Scientist: The target is an archaeal DUF59 domain-containing protein.

Target sequence: MSRKKRDYAARNLARILKERTDPHGYPMNDEGIVRRLTISDEGDVKMWLKPKMAHCPCCLHDMLLLKEEIGSQRGVSSVKFKIVDIPGSEEWDAALS

Starting nanobody sequence: QVQLQESGGGLVQAGGSLRLSCAASEHAFDVLAGGWFRQAPGKEREFVAAINWSGSRTYYADSVKGRFTISRDNAKRTQYLQMSSLKPEDTAVYYCAASPSVGLSTEESEYDYWGQGTQVTVSS

A model of the two together, with the target as the first chain:
């Protein structure tokens, strides 16, 4: 049933991201923010995210809320965000871990 | 892990239309970008069309713009290539592709998942 778990996770991620915007109104389904997304058979979600700005506390807070929302979904066993393509990405990674 | 299977290819007269379908094995496809490529005999595989994971944005090679339409139906785990005003130079094996890069890409190397191809032959 692991494929069914991944399918639930994928449907839920698609629903959540489809109409979601960041705090500045940019769509999350745009390659400018969500750069890559993978889901394991076990429901382990990994997302690579590029914040619009390197220093944006509201963007970081929104990503924490997003992480919690995704983590509560049927089919999702874990959520890991990786921040890419900005200076200070490691500090973001630590805050989102 | 996502497996892709094309269908809908065949022989068609110039000026005709075909609709290619690409079925994915699982809903993990719902968060992948989609693409179509083609390869004519003796030529390198070339980009045809791309669609982002949600279906909201599309991009086309200049040679097919205005004649081909890429679309997707995530409920059915399928993407489509509607081909119209077909020309003999459209003759090729057409490949369905998908990428974990959720946006649009024309680069073959960005696509991790590939179908086995379907032949389209356009006669004059």
């Amino acid at each position: 049933m692991s494929r069914k778990k991944r399918d639930y996770a994928a449907r839920n991620l698609a629903r959540i991201l489809k109409e979601r915007t960041d705090p500045h109104g940019y769509p999350m389904n745009d390659e400018g923010i969500v750069r890559r997304l993978t889901i394991s058979d076990e429901g382990d979600v990994k997302m690579w995210l590029k914040p619009k700005m390197a220093h944006c506390p509201c963007c970081l807070h929104d990503m924490l809320l997003l992480k919690e929302e995704i983590g509560s979904q049927r089919g999702v066993s874990s959520v890991k965000f990786k921040i890419v393509d900005i200076p200070g990405s490691e500090e973001w990674d630590a805050a989102l871990s | 892990q996502v497996q892709l299977q094309e269908s809908g290819g065949g022989l068609v007269q110039a000026g005709g239309s075909l609709r290619l379908s690409c079925a994915a094995s699982e809903h993990a496809f719902d968060v992948l970008a989609g693409g179509w490529f083609r390869q004519a005999p003796g030529k390198e595989r070339e980009f045809v069309a791309a669609i982002n994971w949600s279906g909201s944005r599309t991009y086309y090679a200049d040679s097919v713009k205005g004649r081909f339409t890429i679309s997707r139906d995530n409920a059915k785990r399928t993407q489509y290539l509607q081909m119209s005003s077909l020309k003999p130079e459209d003759t090729a094996v057409y490949y369905c592709a998908a990428s974990p890069s959720v946006g649009l890409s024309t680069e073959e190397s960005e696509y991790d998942y590939w179908g086995q191809g379907t032949q389209v032959t356009v006669s004059s």

Colleague: Every structure and binding outcome we discuss is a computational prediction, not a measurement.

Scientist: What does W53Y, in the binder's CDR2, do? I'm numbering each chain sequentially.

Colleague: Predicted affinity decreases. Trp53 lies against the target's Ala14, Leu17, Lys18 and Asn29, and hydrogen bonds to the Asn29 backbone. The tyrosine variant cannot be placed reliably, but its smaller ring probably covers that surface less well.

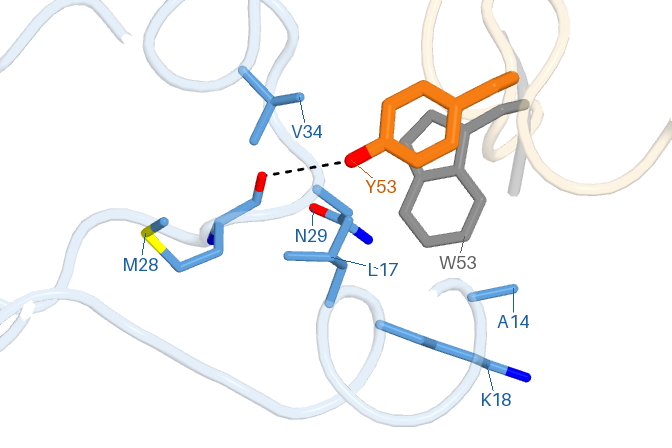
W53Y, with the old side chain in gray, the new one in orange, and target residues including Ala14, Leu17 and Asn29 in blue. The close-ups each come from a single predicted structure, whose polar contacts are dashed; a bond that most other predictions lack is treated as absent in the text.

Scientist: And E26Y, in CDR1?

Colleague: The predicted effect is strongly negative. Glu26 touches the target's Arg3 and forms a salt bridge with Arg6, though it also sits near the like-charged Asp7. Tyrosine gives no trustworthy binding arrangement. Losing the bridge may cost more than relieving that repulsion saves.

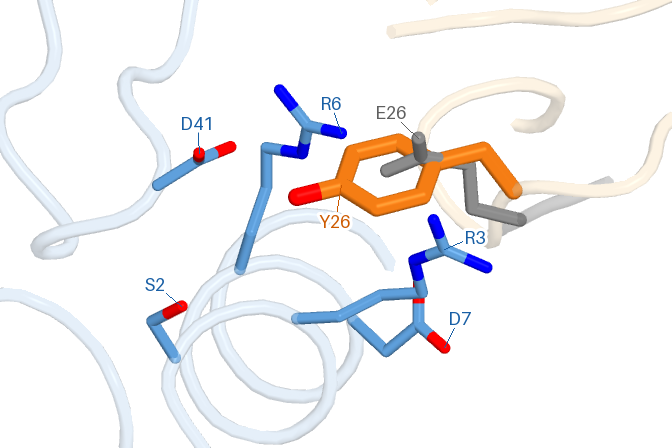
E26Y overlaid on the earlier design's pose, with target Arg3, Arg6 and Asp7.

Scientist: How does S101D fare in CDR3?

Colleague: It is predicted to be harmless, with no real gain. Serine and aspartate both merely graze the target's Arg35 and Arg36, so the added charge finds no salt bridge. The parent sequence, meaning the best design so far, keeps serine.

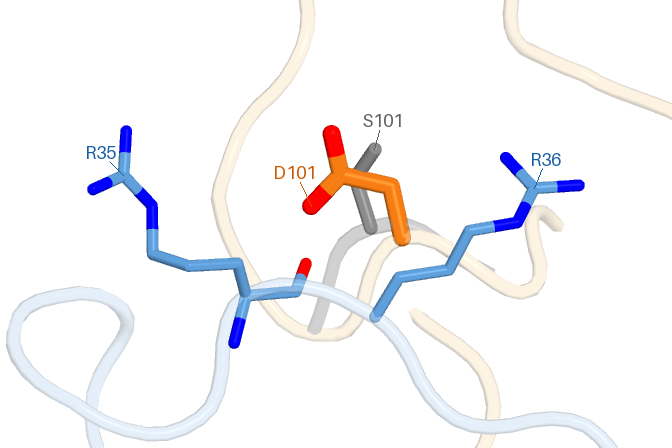
S101D beside target Arg35 and Arg36.

Scientist: What about R57Y, in CDR2?

Colleague: Predicted affinity decreases sharply. Arg57 makes a salt bridge with Glu31 in a target loop. The variant's placement is uncertain, but a neutral tyrosine cannot supply that charge pairing, which is the likely cost.

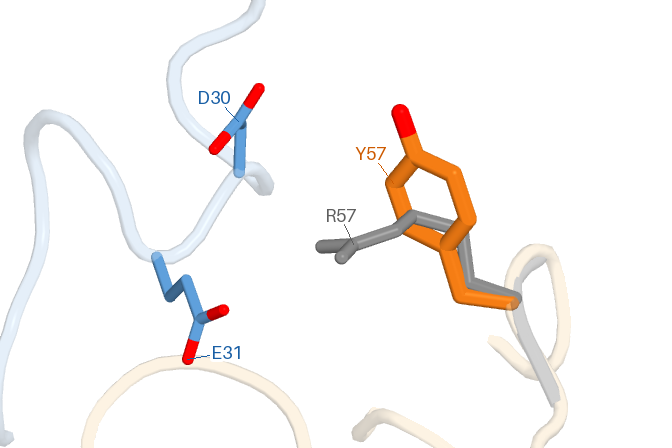
R57Y overlaid on the earlier design's pose, with target Asp30 and Glu31.

Scientist: The next step combines CDR1 and CDR2 substitutions, V31I/S54N. What happens?

Colleague: The pair is predicted to be harmful. Val31 rests against the target's Ala14 and Leu37, while Ser54 only brushes its Asn29. Both replacements are larger, but without a dependable model of the complex or either substitution alone, I can't assign the loss.

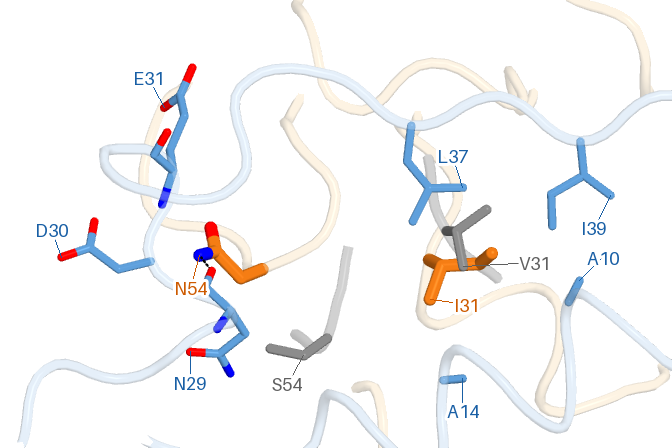
V31I/S54N with target residues including Ala14, Asn29 and Leu37.

Scientist: And P100E, in CDR3?

Colleague: Predicted affinity increases. Pro100 leans on Arg36 in a target strand and shares a backbone hydrogen bond with the neighboring Leu37. Glutamate keeps both, reaches the target's Thr38, and adds a salt bridge to Arg36. Unlike the aspartate at binder position 101, this acid seems well placed to meet the arginine. P100E joins the parent sequence.

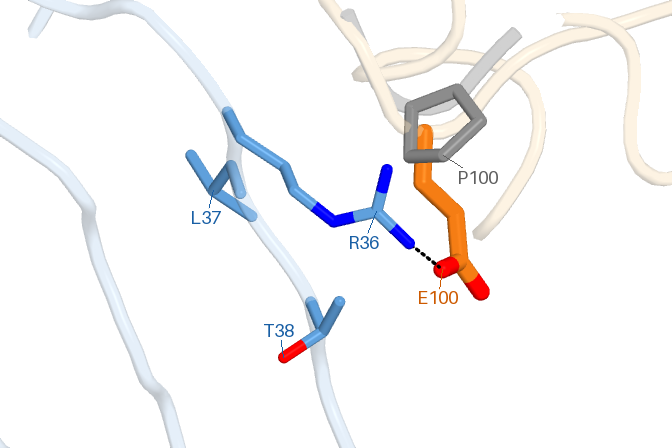
P100E alongside target Arg36, Leu37 and Thr38.

Scientist: What does H27M do in CDR1?

Colleague: It has a large negative predicted effect. His27 sits against Asp7 and Arg11 on the target helix, and its backbone hydrogen bonds to Asp7. The methionine variant has no clear docking position. A flexible chain may be a poor substitute for a flat, polar ring among these charges.

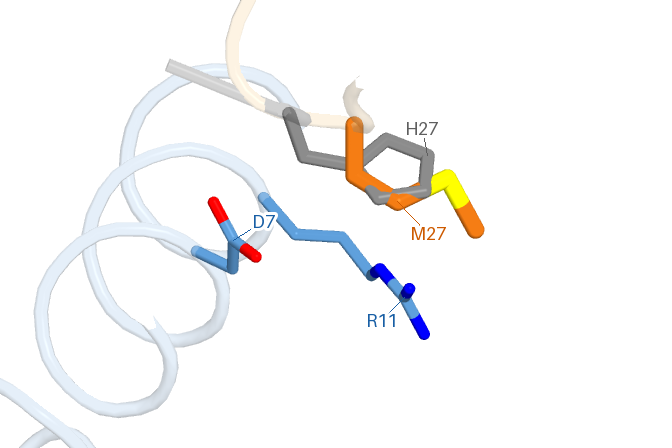
H27M near target Asp7 and Arg11.

Scientist: And H27N, at the same position?

Colleague: Again, predicted affinity decreases greatly, and the new contacts are unresolved. Asparagine can mimic some of histidine's hydrogen bonding, so polarity alone appears insufficient. The ring's fit against the target's Asp7 and Arg11 may be what both replacements lack.

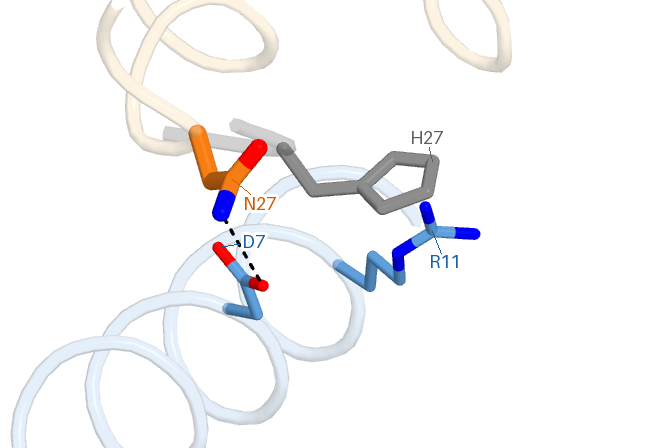
H27N near target Asp7 and Arg11.

Scientist: How about G103N, in CDR3?

Colleague: That is predicted to be very harmful. Gly103 only skims the target's Glu31 and Arg35, and the variant cannot be positioned with confidence, so contacts don't explain it. Perhaps the loop needs glycine's small size or backbone freedom.

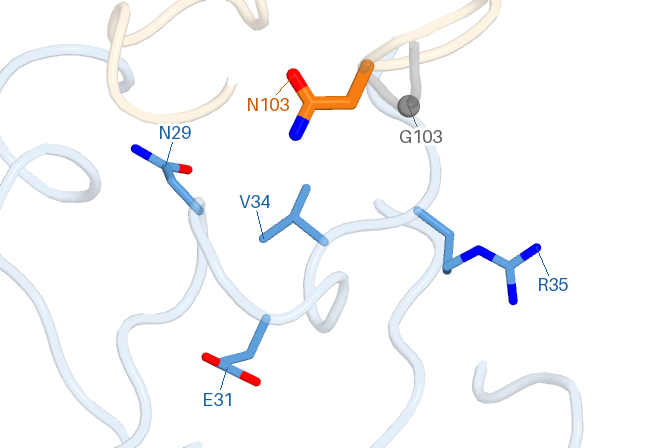
G103N with target Asn29, Glu31, Val34 and Arg35.

Scientist: Returning to binder position 101, what does S101N give?

Colleague: A large increase in predicted affinity. Where serine hardly reaches the target's Arg35 and Arg36, asparagine hydrogen bonds to Arg36. Elsewhere, binder Gln1 gains contact with target Arg6. The amide may offer the reach and geometry this spot needs. The similarly sized aspartate makes no such bond, although that comparison lacks Glu100. S101N is carried forward.

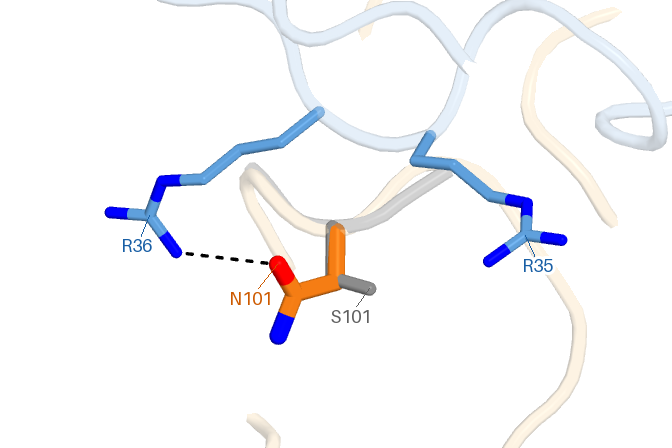
S101N beside target Arg35 and Arg36.

Scientist: What is the result of V102R/T106S, both in CDR3?

Colleague: The predicted effect is strongly negative. Arg102 retains valine's contacts with the target's Val34, Arg35 and Arg36, including the backbone bond to Arg35, and adds contact with Leu37 and a hydrogen bond to the Val34 backbone. Binder position 106 has no lasting contact either way. However, binder Ser54 loses the packing and hydrogen bond it now makes with target Asn29. That loss, or a positive charge beside two target arginines, could outweigh the gains, though T106S may contribute too.

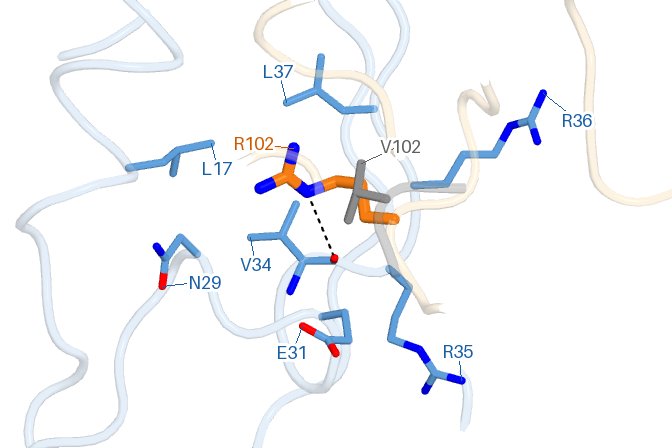
V102R among target residues including Val34, Arg35, Arg36 and Leu37.

Scientist: And N52S/S56G, in CDR2?

Colleague: Predicted affinity decreases steeply. Asn52 hydrogen bonds to the target's Glu31, whereas Ser52 bonds to its Asp30. Binder position 56 stays peripheral. The binder's Ser54 and Arg57 also pick up bonds to Asp30, while Ser54 leaves target Asn29 and binder Val102 loses contact with target Arg36. CDR2 appears to settle into a less favorable arrangement.

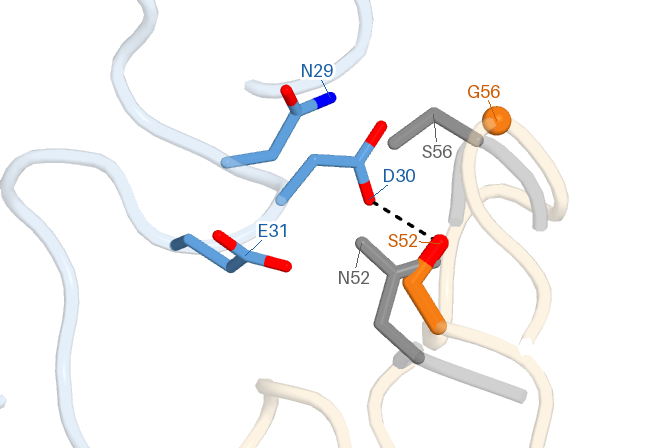
N52S/S56G facing target Asn29, Asp30 and Glu31.

Scientist: What if the pair is N52S/S54T?

Colleague: This is predicted to be harmful too, though less so. Ser52 again trades the target's Glu31 for Asp30. Thr54 still touches target Asn29, but bonds to Asp30 in place of the Asn29 backbone. The binder's Ser56 and Arg57 also bond to Asp30, and its Val102 comes off target Arg36. The shared N52S is a plausible cause, but it never appears alone.

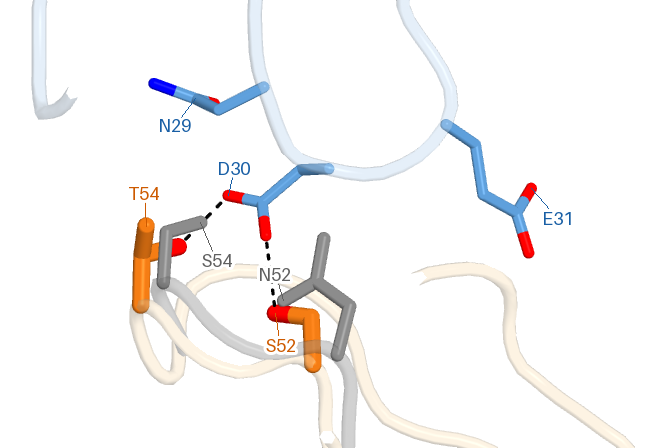
N52S/S54T facing target Asn29, Asp30 and Glu31.

Scientist: How does A28L/V31L fare in CDR1?

Colleague: Its predicted effect is positive. Leu28 keeps alanine's contact with the target's Arg6 and reaches Ile39, though a backbone bond to Asp7 goes. Leu31 keeps the target's Ala14 and Leu37 and adds Ala10 and Leu13. The longer side chains seem to fill a hydrophobic patch between helix and strand.

Other contacts shift as well. Binder Trp53 exchanges target Ala14 for Val34, and binder Asn52 and Val102 settle against target Glu31. Binder Glu26 leaves target Arg3, and binder Ser54 loses its bond to target Asn29. Both leucines enter the parent sequence.

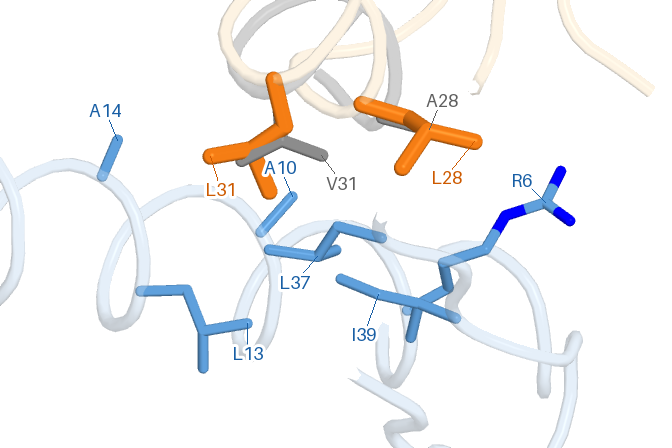
A28L/V31L with target Arg6, Ala10, Leu13, Ala14, Leu37 and Ile39.

Scientist: What does L28V do from there?

Colleague: Predicted affinity is about unchanged. Valine gives up the target's Arg6 and Ile39 and only grazes Ala10. Leu28's contacts therefore look dispensable, hinting that Leu31 matters more in the previous step. The parent sequence retains Leu28.

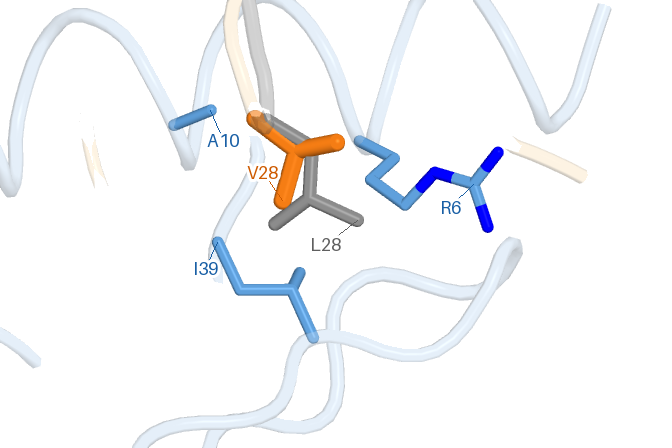
L28V near target Arg6, Ala10 and Ile39.

Scientist: And N52L, in CDR2?

Colleague: It is predicted to be very harmful. Leucine's side chain cannot keep asparagine's hydrogen bond to target Glu31 and lies against Asp30 instead. The binder's Ser54, Ser56 and Arg57 bond to Asp30, while Arg57 loses its Glu31 salt bridge. Binder Trp53 and Val102 also lose contact with target Val34 and Glu31, respectively. Together with the serine variants, this suggests that Asn52 keeps CDR2 aligned on Glu31.

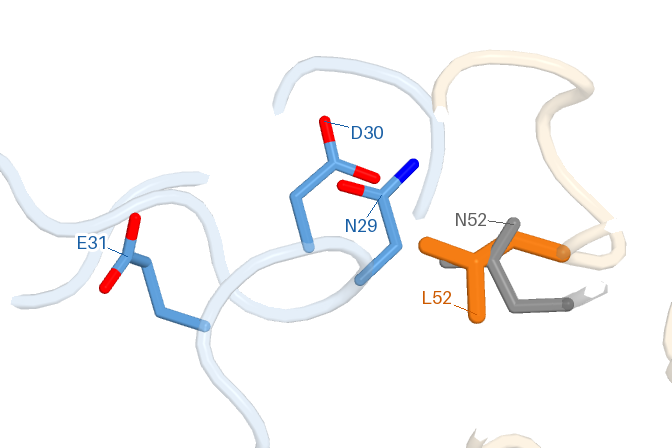
N52L beside target Asn29, Asp30 and Glu31.

Scientist: What comes of S54G/R57I, in the same loop?

Colleague: A large decrease in predicted affinity. Binder position 54 hardly meets target Asn29 before or after, but Ile57 loses arginine's packing and salt bridge with target Glu31. Binder Asn52 also lets go of Glu31, and Asn101 of target Arg36. New contacts from binder Ser56 to target Asp30 and binder Val102 to target Val34 apparently don't compensate. As with R57Y, the lost charge is a likely cause, although S54G may share the blame.

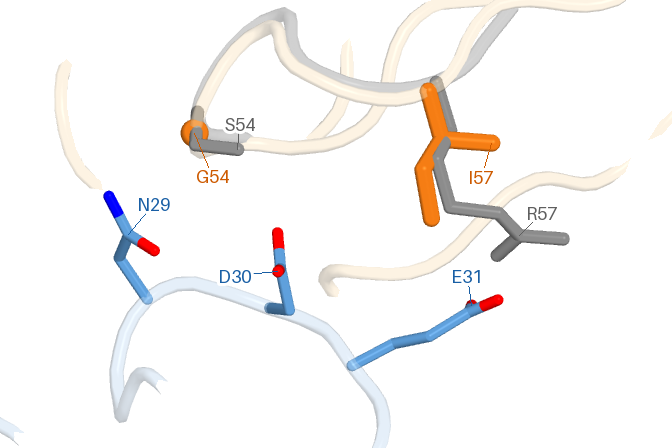
S54G/R57I with target Asn29, Asp30 and Glu31.

Scientist: How about L104P, in CDR3?

Colleague: The predicted effect is neutral. Either residue only brushes target Glu31, which may explain the tolerance. Binder Trp53 and Ser54 gain hydrogen bonds to the target backbone at Asp30 and Asn29, respectively, while binder Asn52 loses its packing against Glu31. Leu104 stays.

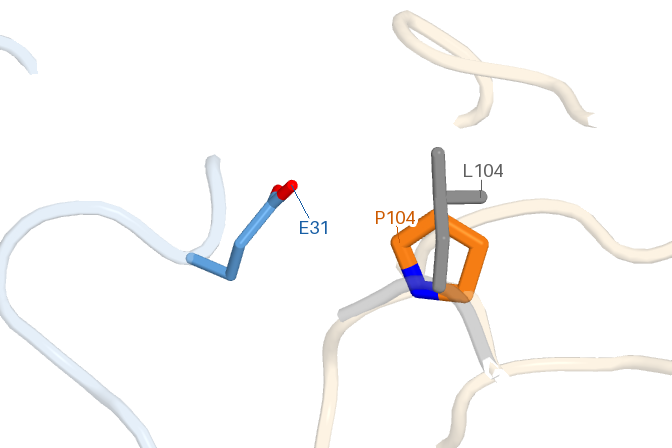
L104P near target Glu31.

Scientist: And G103K, next door?

Colleague: Predicted affinity decreases markedly. Lysine, like glycine, scarcely contacts target Glu31 and forms no salt bridge. Meanwhile, target Arg36 loses its packing with binder Glu100 and its hydrogen bond with Asn101, and binder Asn52 no longer rests against Glu31. Given the asparagine result too, a side chain here may distort CDR3.

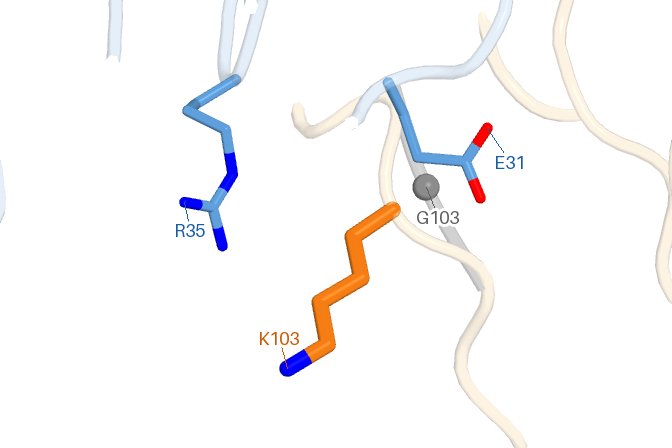
G103K near target Glu31 and Arg35.

Scientist: Which design comes out best overall?

Colleague: The one carrying A28L/V31L/P100E/S101N. Its predicted binding is far better than the starting design's, and its interface is modelled with confidence.

Final sequence: QVQLQESGGGLVQAGGSLRLSCAASEHLFDLLAGGWFRQAPGKEREFVAAINWSGSRTYYADSVKGRFTISRDNAKRTQYLQMSSLKPEDTAVYYCAASENVGLSTEESEYDYWGQGTQVTVSS

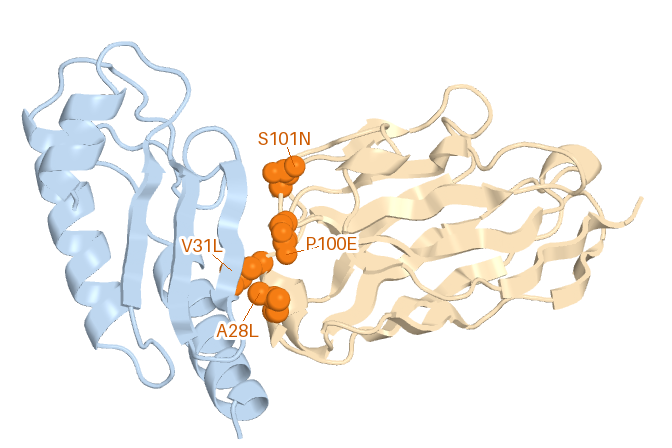
The final complex, with the target in pale blue, the binder in pale orange, and side chains that differ from the start as orange spheres.

Scientist: So what does this target want from a binder?

Colleague: Along the target helix, the predictions favor an acid at binder position 26 to pair with target Arg6, histidine at 27 against target Asp7 and Arg11, and leucine at 31 in the hydrophobic patch, accompanied by leucine or valine at 28. In CDR2, they favor the broad ring of Trp53, with the amide of Asn52 and the positive charge of Arg57 both holding target Glu31. Along the target strand, they favor backbone pairing through binder Glu100 and Val102, with the Glu100 acid and Asn101 amide engaging target Arg36.

They argue against replacing binder Gly103, trading target Glu31 contacts for bonds to Asp30 and, less certainly, putting arginine at binder position 102. Extra contacts are predicted to help when the binder's hold on the target's Arg6, Glu31 and Arg36 stays intact and no like charge crowds them.